Client: The target is a DUF4440 domain-containing protein from Catenulispora: MGSEHPDKSVQAVFKAMSEAWAAPDATEFVACYTDDATVIGPGIYLRGREDISRSMAAAFAGPLKDSSRPHSVQAVRFLPGGTAIVVTRSATILPGEAVASPDRQHLVTWLLTRHDGGWLVEANHMCQA

The starting minibinder is: SALENYAEIAKFYEKNGGDVLKLALFLRENPDKANALIFLGQYRALISSIIDQVKDEKDVDKVDKDSKEYKEFKKKAKEFYKWYKKYVKKLLE

Predicted structure:
């Protein structure tokens, strides 16, 4: 597993993102991303840390306050040059919900790159699961 | 561009005097914007429920404005607009 990076866990970046979301902490959330990272999903195209941070900070201040976003890793494939492709099932759970509505359940492909002792998100693309 | 989608929705809402039936029709015709609201936790089913009642602007009198769905959509649209004004508008200049 991850022959190039044996002591670092891809799971750690997803744990960090979920914790930042639930806190909520947009600064800690965006710290999981590279400077030029992209986030793409239905109705969503965020480009770079500034766009990600301010979009998420606004959402956390209102409609996504007290929500959670767990990630369930389905597959990990390590590539040469410190790159990983990850697939997750991810969902946004609102306050008072036992499970996310289908519209907020996603299948997500992530491109991660290795940096200073950890993985960062370079890109993700989500679709409705 | 999530913020830009929110801005277009908010501007449409404001331009039409907060008319949520016109907003529902607008979202039906602009699925990328409806999807941006779903990212914010708005329910697609709620939007669809209102859209099913409003097939044409001329059919406004046929909409059950006492329904739980209509009242909830109207409340959420107002909350969205207030949130946009407070947190998002400044980010877009």
């Amino acid at each position: 597993m991850g022959s190039e990076h044996p002591d670092k866990s891809v799971q750690a970046v997803f744990k960090a993102m979920s914790e930042a979301w639930a806190a909520p902490d947009a600064t800690e959330f965006v710290a999981c991303y590279t400077d030029d990272a992209t986030v793409i999903g239905p109705g969503i195209y965020l480009r770079g840390r500034e766009d990600i941070s301010r979009s998420m900070a606004a959402a956390f201040a209102g409609p996504l306050k007290d929500s959670s976003r767990p990630h369930s890793v389905q597959a990990v494939r390590f590539l040469p040059g410190g790159t990983a492709i990850v697939v997750t099932r991810s969902a946004t759970i609102l306050p008072g919900e036992a499970v996310a509505s289908p519209d907020r359940q996603h299948l997500v492909t992530w491109l991660l790159t290795r940096h200073d002792g950890g993985w960062l998100v370079e890109a993700n693309h989500m679709c409705q699961a | 561009s999530a913020l830009e989608n929110y801005a277009e929705i908010a501007k449409f809402y404001e331009k039409n005097g907060g008319d949520v039936l016109k907003l529902a029709l607008f979202l039906r015709e602009n699925p990328d914007k409806a999807n941006a609201l779903i990212f914010l936790g708005q329910y697609r089913a709620l939007i669809s429920s209102i859209i099913d009642q409003v097939k044409d602007e001329k059919d406004v009198d046929k909409v059950d404005k006492d329904s739980k769905e209509y009242k909830e959509f109207k409340k959420k649209a107002k909350e969205f607009y207030k949130w946009y004004k407070k947190y998002v508008k400044k980010l877009l200049e």

Consultant: Every structure and effect we discuss comes from computer prediction, with no laboratory measurement behind it.

Client: The first round makes two mutations in the binder's third helix, I38Y and F39M. How does it fare?

Consultant: The pair is predicted to improve binding. F39 touches only the target's I44, while the flexible M39 also reaches target H106 and M126. Y38 gives up the contact I38 makes with target D103 and finds no steady replacement. Methionine's wider reach is a plausible reason for the gain, though neither mutation is tested alone. This becomes the parent sequence, the leading design on which new mutations are made.

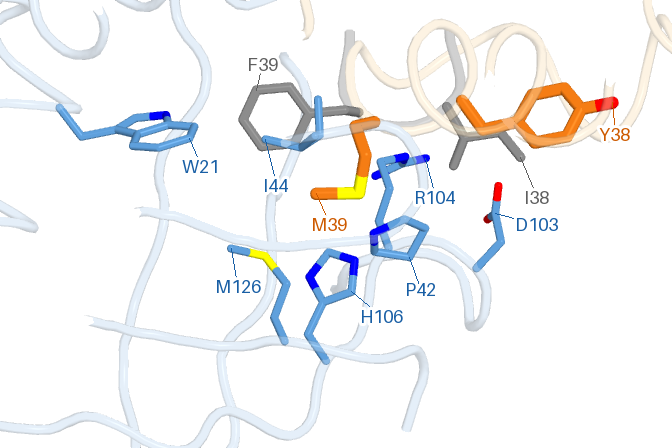
F39M and I38Y near target I44, D103, H106 and M126, with old side chains gray, new ones orange and target residues blue. Each close-up shows one of several predicted models, with close polar atoms joined by dashes; some don't hold up in repeat predictions, and the text doesn't count them.

Client: What about N35I, in the same helix?

Consultant: It is strongly disfavored by the calculation. In the parent, N35 rests against the target's loop residue P42; with isoleucine, no reliable complex emerges. A branched, nonpolar side chain may fit poorly beside this loop. The parent stays as it is.

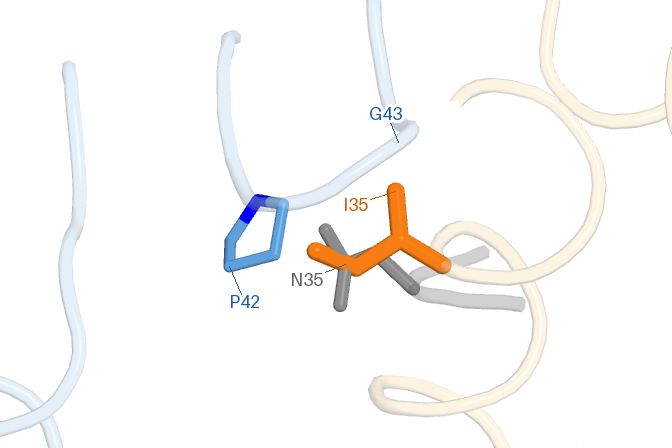
N35I beside target P42 and G43.

Client: Next is S1N together with W83R.

Consultant: That is expected to hurt badly, leaving the binder without a convincing position, so neither mutation is kept. S1 only grazes target Y45 and D51. W83, in the fifth helix, lies against target A58 and P63 and hydrogen-bonds to the A58 backbone. Replacing its broad ring with a charged side chain on that nonpolar patch is the likelier cause.

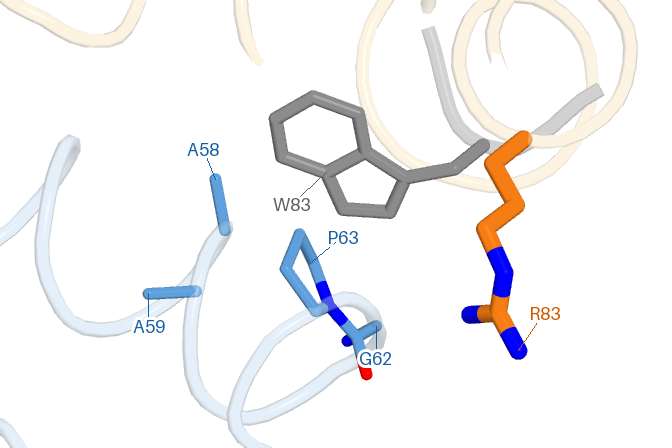
W83R with target A58, A59, G62 and P63.

Client: And W83M, paired with D32Q?

Consultant: This also underperforms in silico by a wide margin, with no dependable binding arrangement, and is dropped. D32 hardly meets target G43, so suspicion falls on the binder's position 83. Methionine is hydrophobic, but it has neither tryptophan's flat surface nor the ring NH that can bond to a backbone carbonyl.

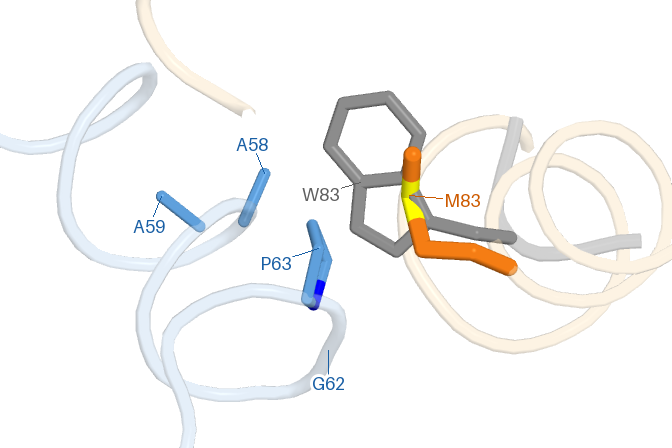
W83M with target A58, A59, G62 and P63.

Client: How do L40I and R44N do?

Consultant: They are predicted to impair binding severely. I40 keeps leucine's contact with target P63 and adds L64, and the binder's Y38 now touches target D103. But R44, in the fourth helix, loses its salt bridge to D103, which the short, neutral asparagine scarcely reaches. That loss may outweigh the added contacts. The parent is unchanged.

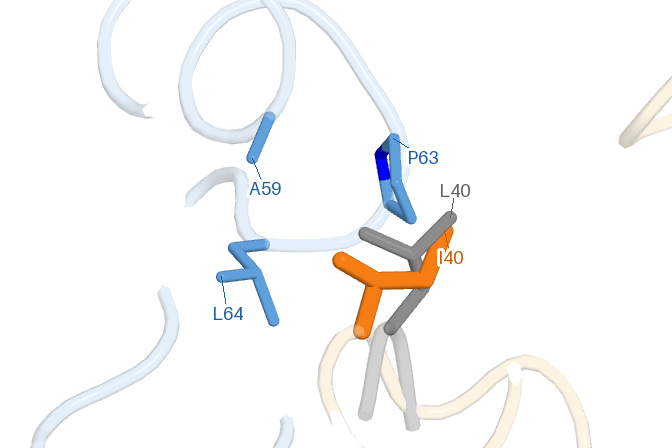
L40I near target A59, P63 and L64.

Client: Suppose we combine N5L, M39V and W83M.

Consultant: The combination is predicted to be very damaging and yields no trustworthy complex, so it is set aside. Leucine cannot reproduce the side-chain hydrogen bond from N5, in the first helix, to the target's G43 backbone. Valine is probably too short to span target I44, H106 and M126, and the W83 ring is gone too. Any of these could be responsible.

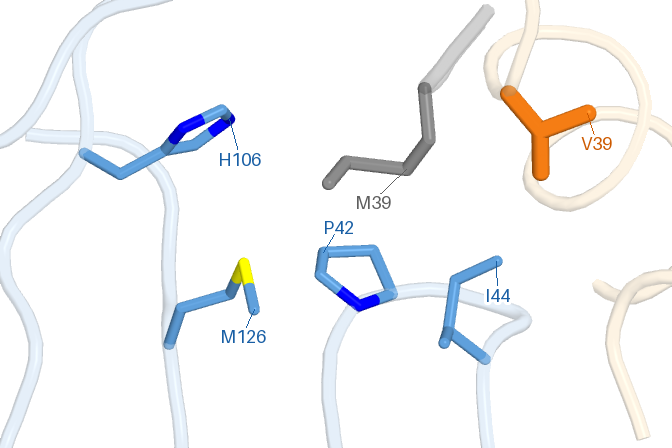
M39V near target P42, I44, H106 and M126, with the variant laid onto the earlier design's pose.

Client: What does R44K do by itself?

Consultant: It is favored by the calculation and joins the parent sequence. K44 stays against target D103, although arginine's salt bridge is absent in this model. Elsewhere, the binder's Q42 gains a hydrogen bond to target E97, and M39 loses touch with target M126. Lysine keeps a positive charge near the aspartate, but these contacts do not clearly explain its advantage.

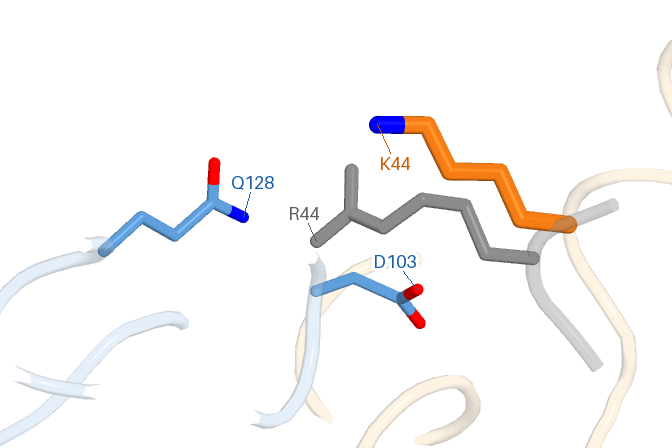
R44K with target D103 and Q128.

Client: Now take L3I, N5D and N35Q.

Consultant: Together they are expected to hurt a great deal, and none is carried forward. L3 sits against R54 and S55 on a target helix, whereas I3 only brushes S55. D5 loses the hydrogen bond to target G43, perhaps because aspartate lacks asparagine's amide donor. Q35 still meets target P42, but M39 slips off target H106. The loosened first helix looks the most suspect.

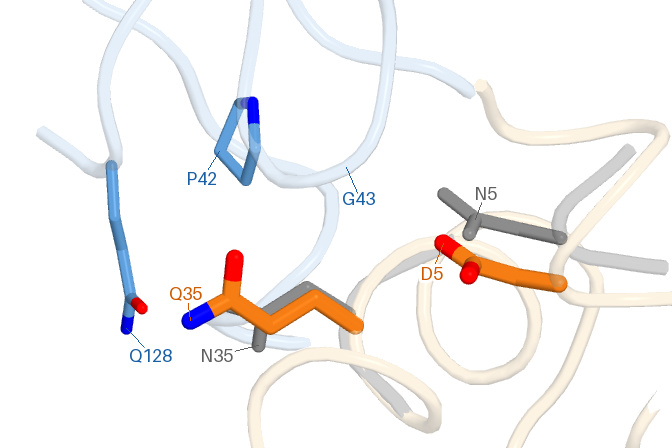
N35Q and N5D near target P42, G43 and Q128.

Client: What happens with N16S, M39Q and I51V?

Consultant: This set outperforms the parent in silico and replaces it. Binder positions 16 and 51 have no steady target contact before or after. Q39 keeps methionine's contact with target I44, adds P42, and hydrogen-bonds to H106 and the D103 backbone. K44 now forms a salt bridge with D103, while Q42 loses its bond to target E97. Glutamine offers similar reach with a polar tip, which probably suits this partly polar site, though the other two mutations may contribute.

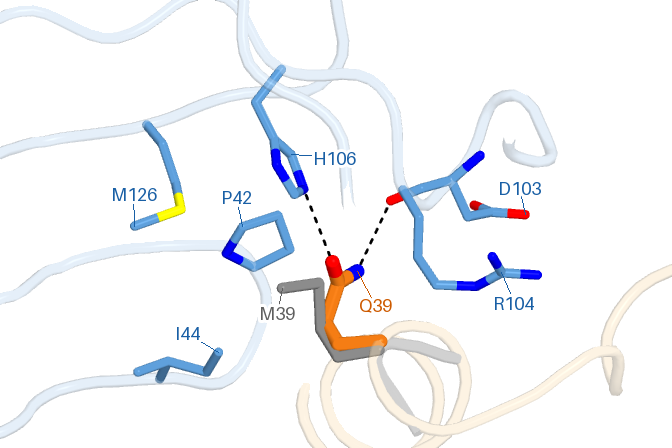
M39Q among target P42, I44, D103, R104, H106 and M126.

Client: How about N5A, A36V and L40K?

Consultant: The calculation heavily disfavors them and cannot place the binder with confidence. Alanine removes the N5 hydrogen bond to target G43. A36 lies against that same glycine, where valine may be too bulky. Lysine puts a charge where L40 now meets the nonpolar target residues P63 and L64. The blame cannot be divided, and we keep the parent.

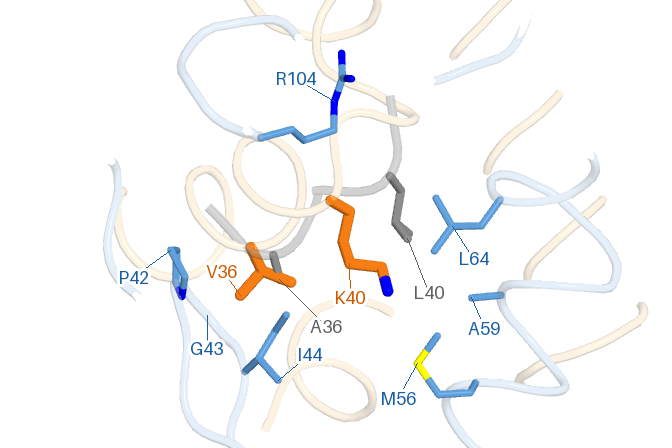
L40K and A36V near target G43, I44, A59 and L64, with the variant laid onto the earlier design's pose.

Client: And A2H with L91I?

Consultant: That pair is predicted to impair binding sharply, with no credible complex, so it is discarded. A2 tucks against target I44, where a histidine ring may lack room. L91, in the fifth helix, contacts target R54 and hydrogen-bonds to it through its own backbone. Isoleucine branches closer to the backbone and could disturb that arrangement.

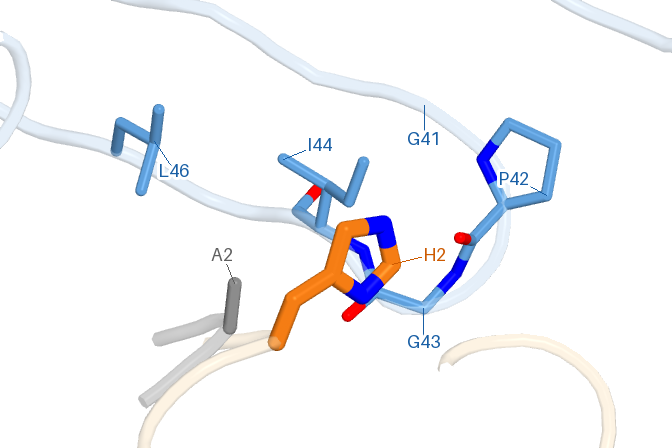
A2H near target G43, I44 and L46, with the variant laid onto the earlier design's pose.

Client: What is the prediction for Y38W, K44R and Y87G?

Consultant: They underperform in silico and are not adopted. In the current parent, Y38 touches target D103 and makes a backbone hydrogen bond to target R104; W38 retains only the D103 contact. R44 preserves the salt bridge, although lysine was preferred in the earlier direct comparison. G87 loses the tyrosine's contacts with target A58 and A61, and glycine tends to destabilize helices. Each mutation may cost something.

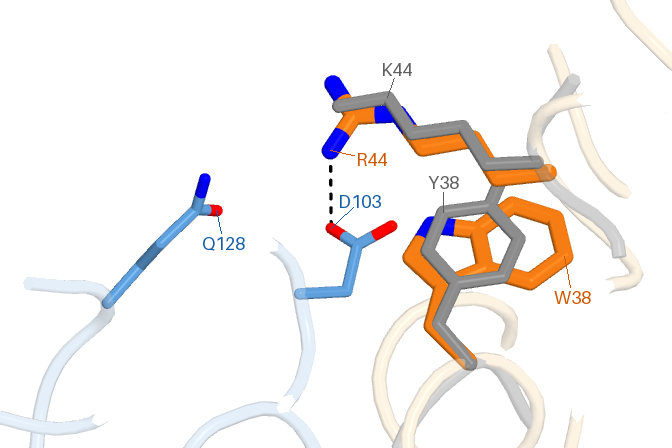
Y38W and K44R with target D103 and Q128.

Client: Consider Y38T with Q39W.

Consultant: This is expected to hurt substantially, so the parent stands. W39 touches a broad patch, target W21, I44, R69, H106 and M126, but loses glutamine's hydrogen bonds. T38 stays against target D103 without the backbone bond to R104. The binder also loses its L40 contact with target L64 and its K44 salt bridge. The large ring may be nudging the binder out of position, so touching more residues need not mean a better fit.

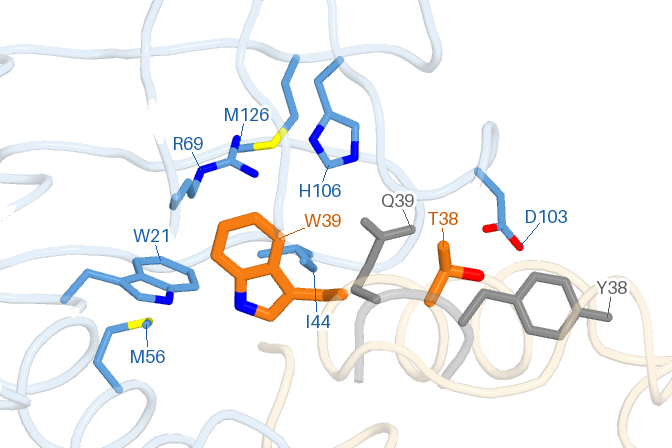
Q39W and Y38T near target W21, I44, R69, D103, H106 and M126.

Client: Where do L3E and K44H come out?

Consultant: They are disfavored by the calculation and left out. E3 touches and hydrogen-bonds to target S55 but gives up leucine's contact with R54. H44, probably mostly uncharged, trades the salt bridge to target D103 for a hydrogen bond and close contact. Y38 also loses its bond to target R104, and Q39 leaves target I44. The new hydrogen bonds apparently do not repay those losses.

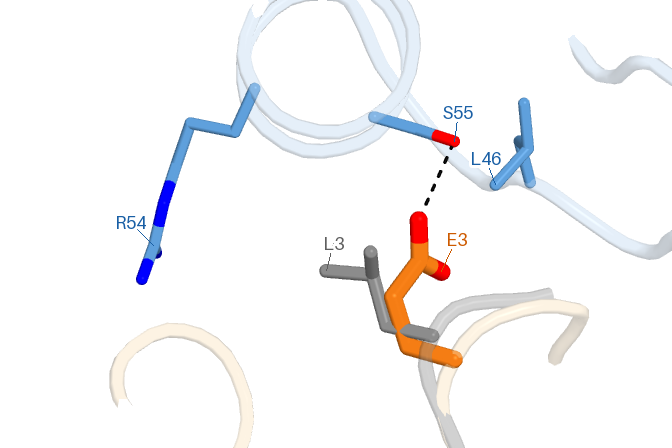
L3E with target L46, R54 and S55.

Client: What if K44I accompanies L91I?

Consultant: The result is predicted to be highly damaging, and the parent is retained. I44 on the binder still touches target D103 but cannot pair with its charge. I91 stays against target R54 without the backbone hydrogen bond. Y38 loses its bond to target R104, while binder Q42 gains contact with target P63. Both variants containing L91I fare badly, but neither isolates it.

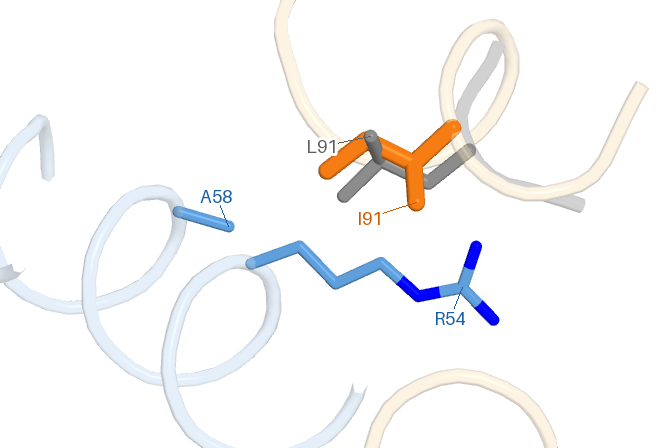
L91I beside target R54 and A58.

Client: What about N5W alone?

Consultant: It is predicted to impair binding greatly, with no reliable placement on the target, and is rejected. The small amide that bonds to the target's G43 backbone gives way to a bulky ring. Leucine, aspartate and alanine here also appear only in much poorer variants, which suggests that both asparagine's size and its hydrogen bonding matter.

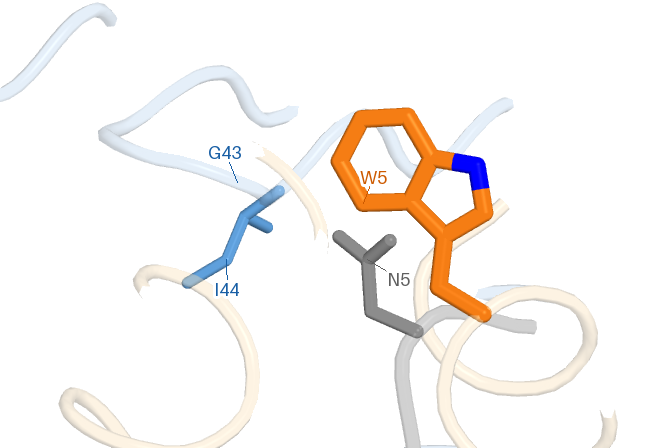
N5W beside target G43 and I44.

Client: And Q42R, in the loop after the binder's third helix?

Consultant: It falls far below the parent in silico and is not kept. Q42 only skims target L94, S101 and R104. R42 instead lies against target P63 and hydrogen-bonds to the backbone of P63 and K65. Meanwhile, Y38 loses both target D103 and R104, and L40 loses target L64. The arginine seems to win its contacts by shifting the binder away from existing ones.

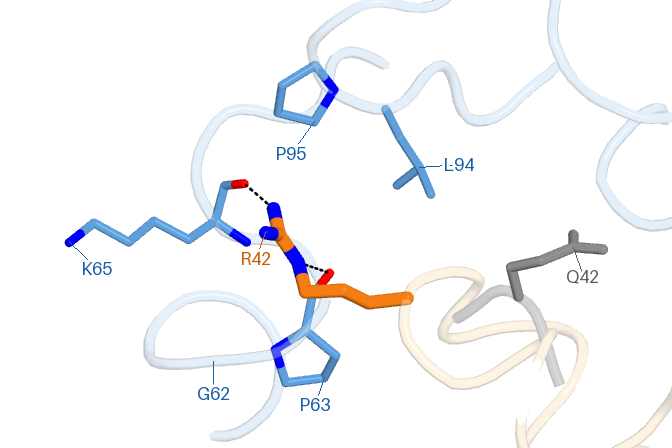
Q42R near target G62, P63, K65, L94 and P95, with the old binder laid onto the new pose.

Client: Which design comes out best overall?

Consultant: The one carrying N16S, I38Y, M39Q (following F39M), R44K and I51V. It is strongly favored over the start, with a confidently predicted interface. Its sequence is: SALENYAEIAKFYEKSGGDVLKLALFLRENPDKANALYQLGQYKALISSIVDQVKDEKDVDKVDKDSKEYKEFKKKAKEFYKWYKKYVKKLLE

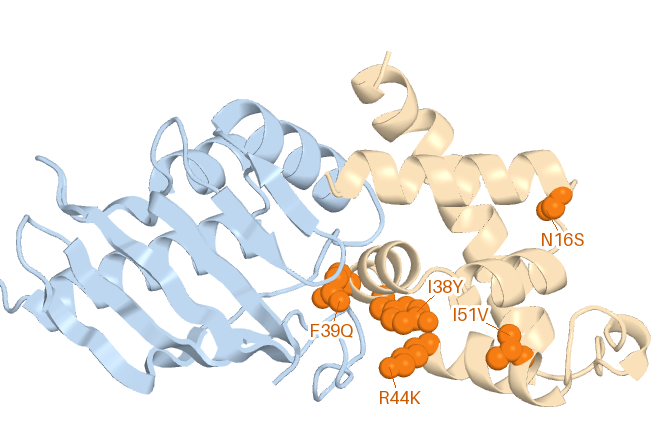
The whole final complex, with the target pale blue, the binder pale orange and side chains that differ from the start as orange spheres.

Client: So what does this target want from a binder?

Consultant: Around target P42, G43 and I44, the predictions favor small, closely fitting binder residues: asparagine at 5 and 35, and alanine at 2 and 36. Toward target D103, R104 and H106, they favor glutamine at 39 for reach and hydrogen bonding, Y38 beside it, and a positive charge at 44, preferably lysine.

Along the target surface from R54 to L64, they favor hydrophobic and aromatic side chains: L3, L40, W83, Y87 and L91, with W83 and L91 also making hydrogen bonds.

The clearest things to avoid, each tested alone, are tryptophan at 5, isoleucine at 35 and arginine at 42. Combined mutations also warn, less conclusively, against replacing W83 or L91, removing the charge at 44, or putting a bulky ring at 39. Throughout, the predictions favor preserving the existing fit over adding contacts at its expense.